The target is an Immunity protein 30 domain-containing protein from an unclassified Streptomyces, possibly a single domain of it.

Target sequence: MDAITAECVVAEFMRQVPGARDVLDDIRERDPGLGDDWERGNAPDLLEFFLSAFSGPVLLPLLQDESATPDDLEPCFRYLEGLCLNEETYFRSSVEFGILEQFLESREMVLRAYARSLPKTRERVTGMLSQYPDTYAGIRGDLDSVDGV

Starting minibinder: MLSEEKKELLEQLKKALMEFARELRELRKENDLDDETIDYIFKQFRELYRDFVESLWALEEEEEE

Every structure and binding outcome here is a computed prediction, with no measurement behind it.

The first candidate puts alanine in place of Asp35, which sits in the binder's second helix and rests against target Thr89. It is predicted to bind worse than the starting design, which remains the incumbent. Alanine makes no lasting contact and is probably too short to reach the target.

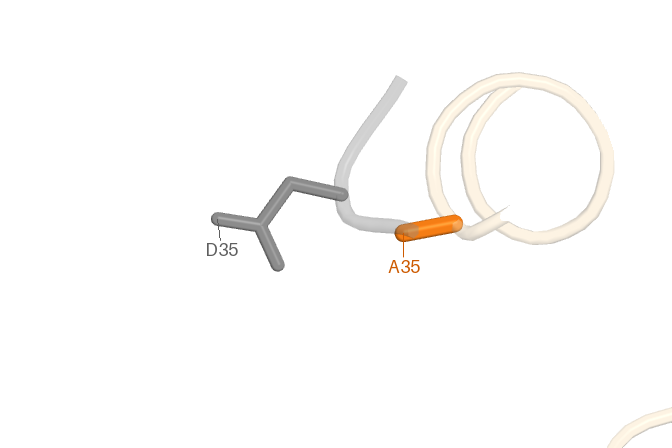
Alanine in place of Asp35, with the old binder overlaid on the new pose and no target residue near enough to draw; in close-ups, old side chains are gray, new ones orange and target residues blue. In every panel, a dashed line is a polar contact in that particular model; the text counts only contacts that most of the models share.

Next comes lysine in place of Ala58, a second-helix residue with no regular target contact. It ranks about level with the incumbent for predicted binding and is not kept. Lysine finds no partner either, so its charge apparently goes unused.

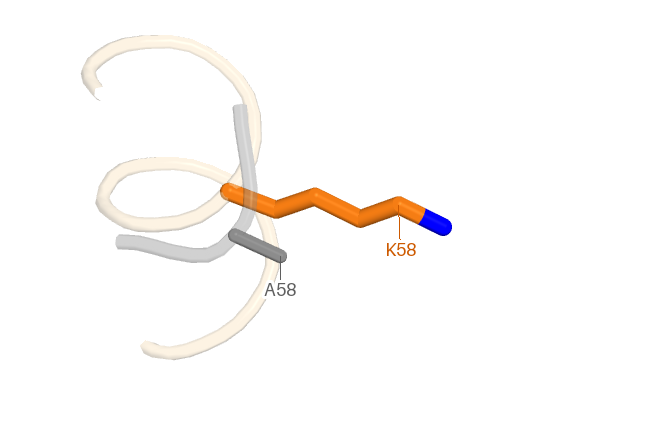
Lysine in place of Ala58, with no target residue near enough to draw.

Isoleucine in place of Val53 alters a second-helix residue lying against target Leu104 and Tyr132. The model suggests little effect on recognition, and valine stays. Isoleucine meets the same pair, so this hydrophobic patch seems to accept an extra carbon without rewarding it.

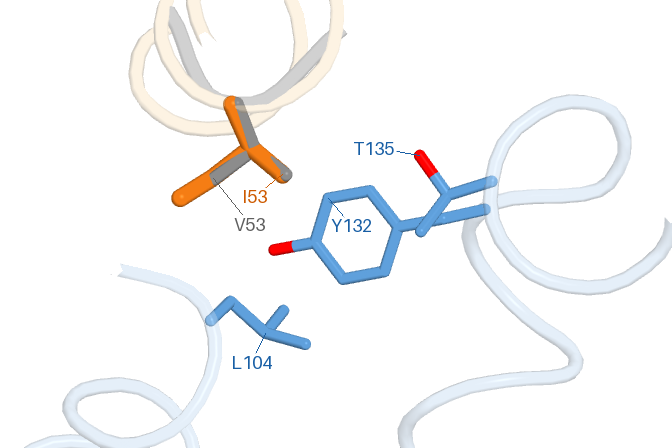
Isoleucine in place of Val53, with target Leu104, Tyr132 and Thr135.

In the first helix, valine goes in place of Met18, which contacts target Leu51. The mutation lowers predicted affinity and is dropped. Valine only grazes Leu51, suggesting that a short, branched side chain cannot substitute for flexible methionine.

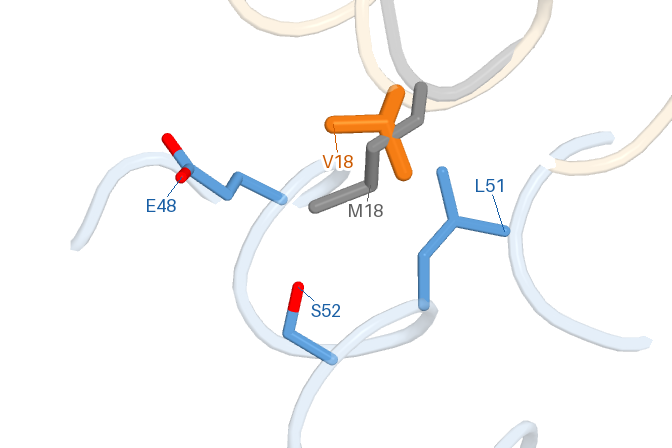
Valine in place of Met18, with target Glu48, Leu51 and Ser52.

Tyrosine in place of Arg25 replaces a first-helix residue that lies against target Asp45 and forms a salt bridge with Glu48. Predicted affinity is essentially flat, and the incumbent stands. The ring settles against target Pro44 and Asp45, while binder Arg22 takes over the bridge to Glu48. These gains may offset the losses, which include binder Arg28's bonds to target Asp45 and Tyr90.

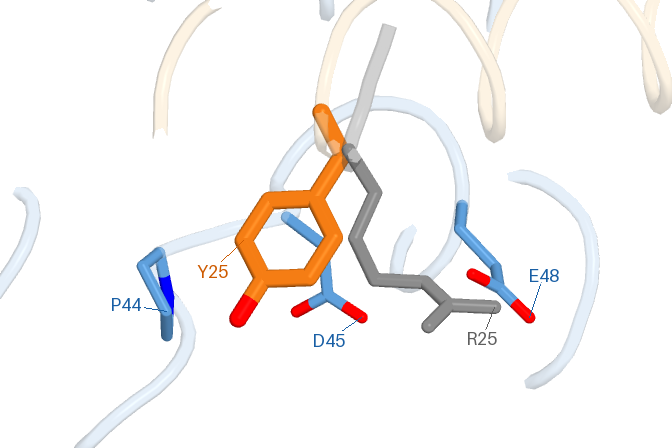
Tyrosine in place of Arg25, with target Pro44, Asp45 and Glu48.

Another candidate has isoleucine in place of Met18, the binder residue beside target Leu51. It is a worse predicted binder than the incumbent, so methionine stays. Isoleucine does reach Leu51, so lost contact cannot explain both results here. Like valine, it branches next to the backbone, a shape that may fit poorly and is less favorable in a helix.

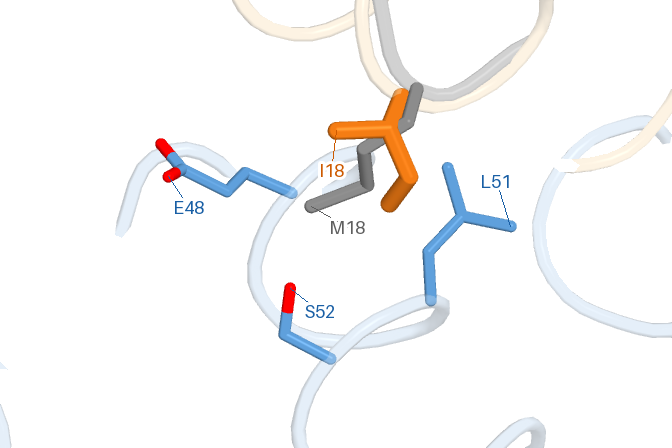
Isoleucine in place of Met18, with target Glu48, Leu51 and Ser52.

Near the end of the second helix, phenylalanine goes in place of Glu61, which has no lasting target contact. This candidate ranks higher for predicted binding and becomes the incumbent. The ring lies on target Thr135 and Gly138, while binder Trp57 gains packing against target Leu104 and binder Glu64 reaches target Arg107. Glycine leaves room for a flat ring to approach a helix closely, so the gain plausibly comes from extending the buried surface.

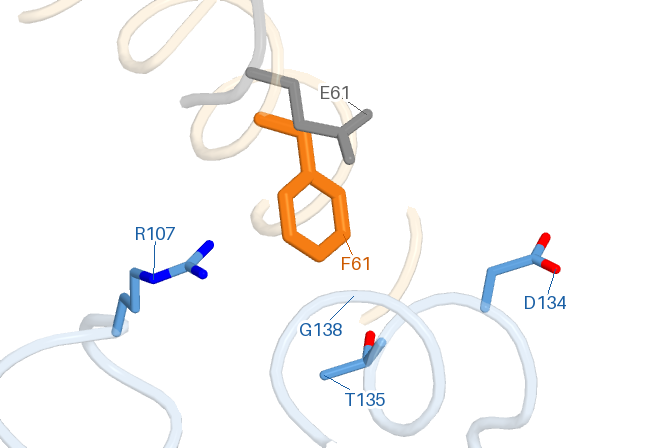
Phenylalanine in place of Glu61, with target Arg107, Asp134, Thr135 and Gly138.

Isoleucine in place of Leu10 changes a first-helix residue touching target Glu105. The model suggests recognition is about the same, and leucine is retained. The contact survives, so exact shape seems to matter little here.

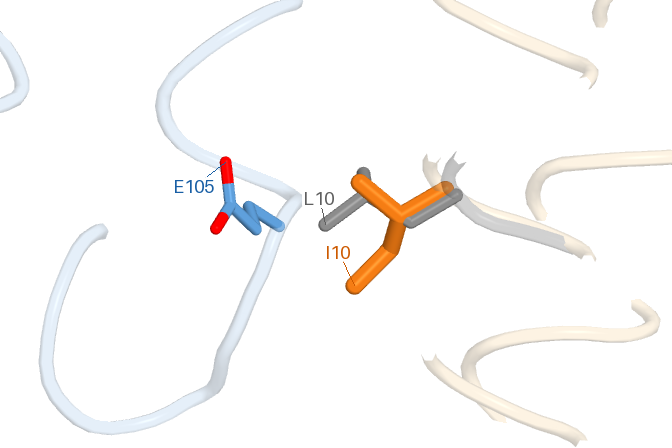
Isoleucine in place of Leu10, with target Glu105.

Also in the first helix, lysine goes in place of Phe20, whose ring rests on target Leu47. Predicted affinity falls sharply, and the mutation is discarded. Lysine holds no target contact, and binder Leu17, Trp57 and Phe61 each lose some packing. A charged group is a poor partner for leucine, and removing the ring may unsettle the whole interface.

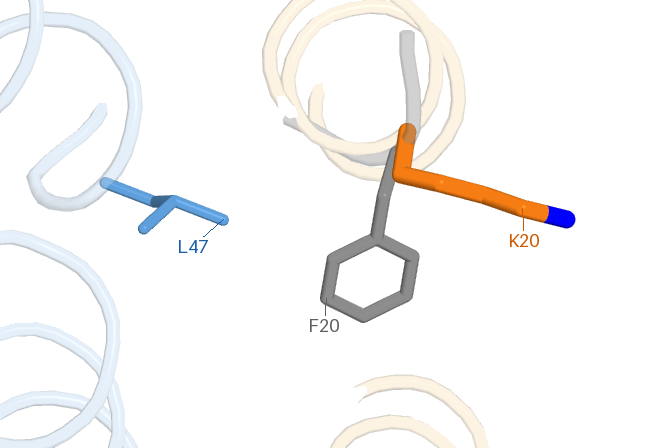
Lysine in place of Phe20, with target Leu47.

Isoleucine in place of Phe42 shrinks a second-helix residue that touches target Leu47, Ser93 and Phe97. Predicted affinity goes up, and this becomes the incumbent, with Phe61 carried along. Isoleucine keeps Leu47 but trades the other two for target Tyr90, while binder Met18 and Arg25 gain target Ser52 and Leu34, respectively. A smaller hydrophobic residue may let the helices seat better, though the mix of gained and lost contacts does not settle the cause.

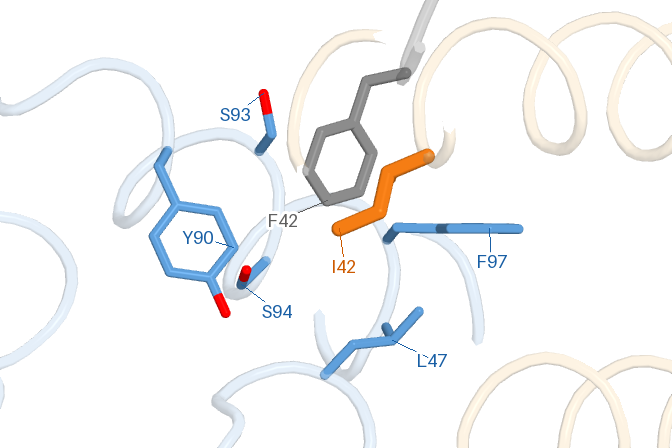
Isoleucine in place of Phe42, with target Leu47, Tyr90, Ser93, Ser94 and Phe97.

The next mutation is asparagine in place of Glu54. In the incumbent, this second-helix glutamate touches target Tyr132 and hydrogen-bonds to the backbone of Asp134 and Thr135, close to Asp134's like charge. The candidate is predicted to bind about as well and is not adopted. Asparagine keeps those contacts, removes the like-charge pairing and adds hydrogen bonds to both residues. Binder Val53 loses target Leu104, which may cancel the benefit.

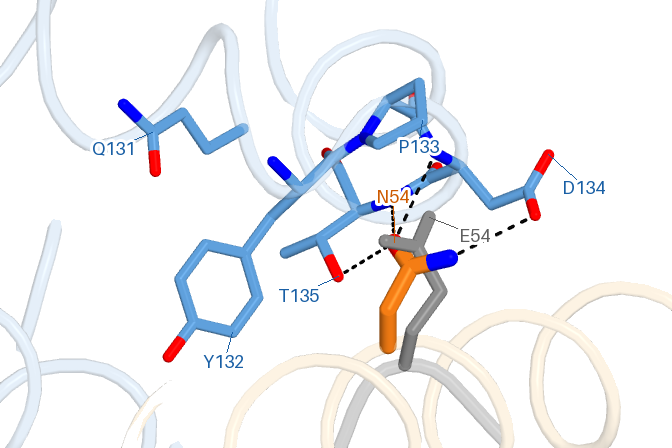
Asparagine in place of Glu54, with target Tyr132, Asp134 and Thr135 among the residues drawn.

Asparagine in place of Asp35 revisits a binder position that now leans on target Tyr90. The two designs rank about equally for predicted binding, and aspartate stays. Asparagine preserves the contact. Together with the earlier alanine result, this suggests that reach matters more than charge here.

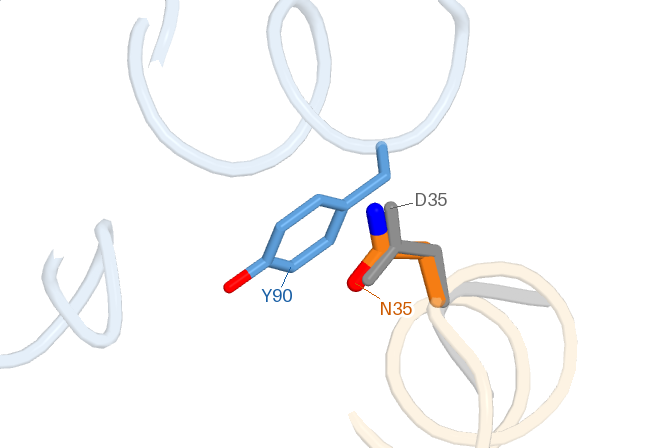
Asparagine in place of Asp35, with target Tyr90.

Isoleucine in place of Val53 is now tested on the current incumbent, where valine still touches target Leu104 and Tyr132. The model suggests no real change in recognition, and valine remains. Both contacts persist, although binder Glu54 loses a hydrogen bond to the backbone of target Asp134. Either residue seems adequate.

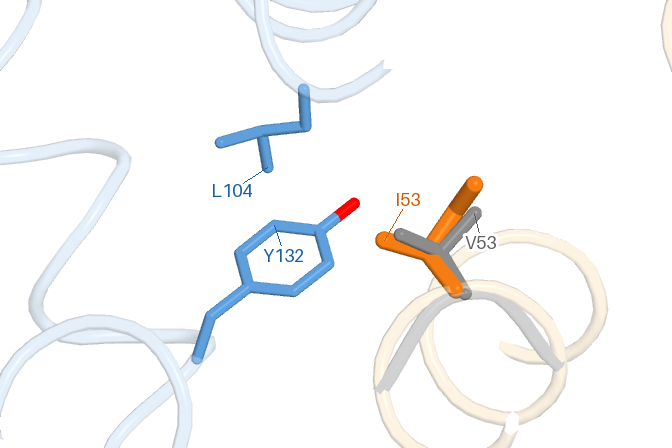
Isoleucine in place of Val53, with target Leu104 and Tyr132.

Tyrosine in place of Phe45 adds a hydroxyl to a second-helix ring lying against target Phe97. Predicted affinity is conserved, and the incumbent is unchanged. The aromatic contact holds and the hydroxyl gains no target partner, so the ring probably does the work.

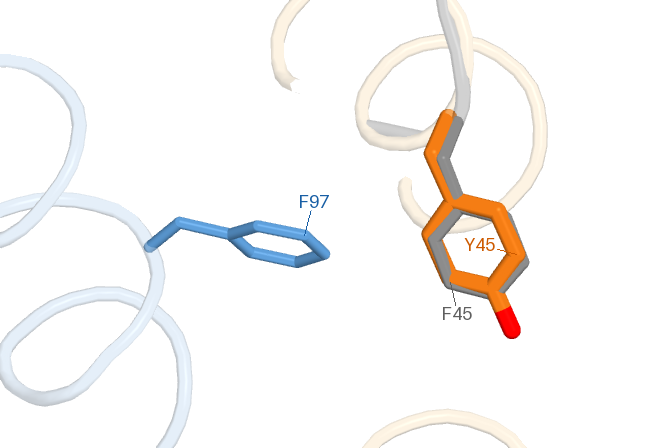
Tyrosine in place of Phe45, with target Phe97.

Glutamate in place of Lys43 reverses the charge of a second-helix residue that only brushes target Thr89 and Ser93. Predicted affinity stays about level, and the mutation is set aside. Glutamate hydrogen-bonds to Ser93, but such a bond at the interface's edge may gain little over one with water.

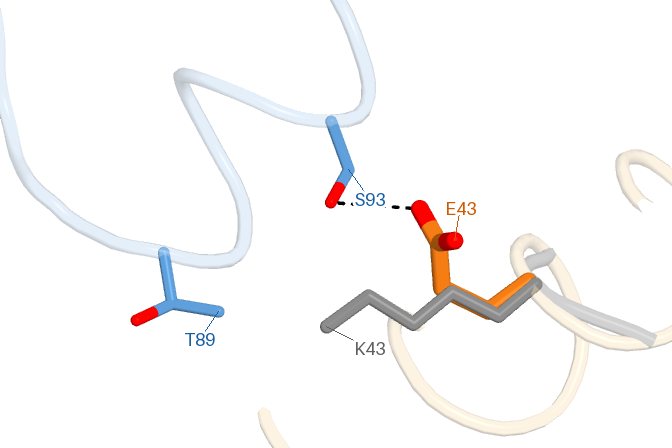
Glutamate in place of Lys43, with target Thr89 and Ser93.

Serine in place of Arg28 shortens a first-helix residue that forms a salt bridge with target Asp45 and a hydrogen bond with Tyr90. This candidate is a weaker predicted binder and is not kept. Serine reaches neither, and binder Glu54 and Phe61 both lose contacts with target Thr135. Arginine may help hold the overall pose, though the Tyr25 candidate lost the same two Arg28 bonds without an evident cost.

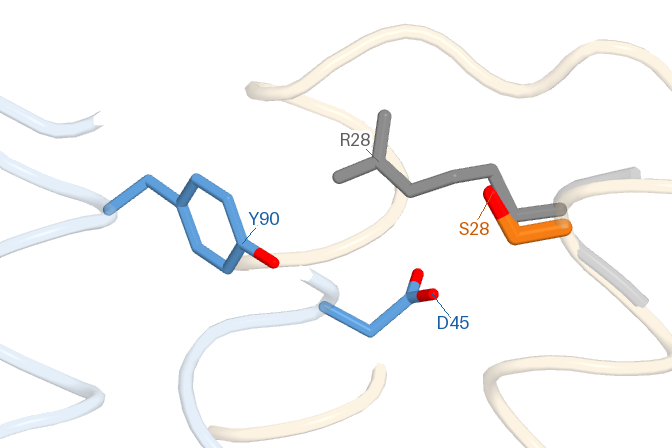
Serine in place of Arg28, with target Asp45 and Tyr90.

The best design is the starting binder with phenylalanine in place of Glu61 and isoleucine in place of Phe42. It has a confidently modelled interface and is predicted to bind better than the start.

Final sequence: MLSEEKKELLEQLKKALMEFARELRELRKENDLDDETIDYIIKQFRELYRDFVESLWALEFEEEE

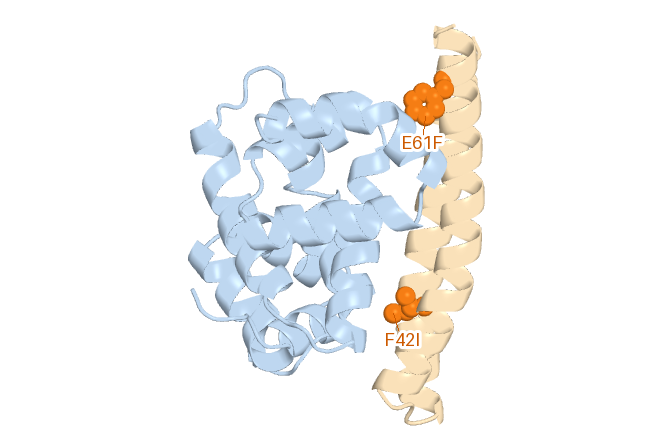
The final complex, with the target pale blue, the binder pale orange and the side chains that differ from the start as orange spheres.

For this target, the predictions favor a hydrophobic center on the binder: Phe20 against target Leu47, unbranched Met18 against Leu51, and isoleucine over phenylalanine at binder position 42, between target Leu47 and Tyr90. Either phenylalanine or tyrosine at binder position 45 suits target Phe97, and valine or isoleucine at 53 suits target Leu104 and Tyr132. An aromatic ring at binder position 61 extends the interface over target Thr135 and Gly138, next to the broad contact made by binder Trp57, which was never varied.

Around that center, the predictions favor Arg28 facing target Asp45, and aspartate or asparagine at binder position 35. Binder Lys14, Arg25 and Arg46 also pair with target glutamates, though Arg25 appears replaceable and the other two are untested. The changes to avoid are lysine at binder position 20 above all, then valine or isoleucine at 18, serine at 28 and alanine at 35. Extra hydrogen bonds from binder positions 43 and 54 bring no clear predicted gain.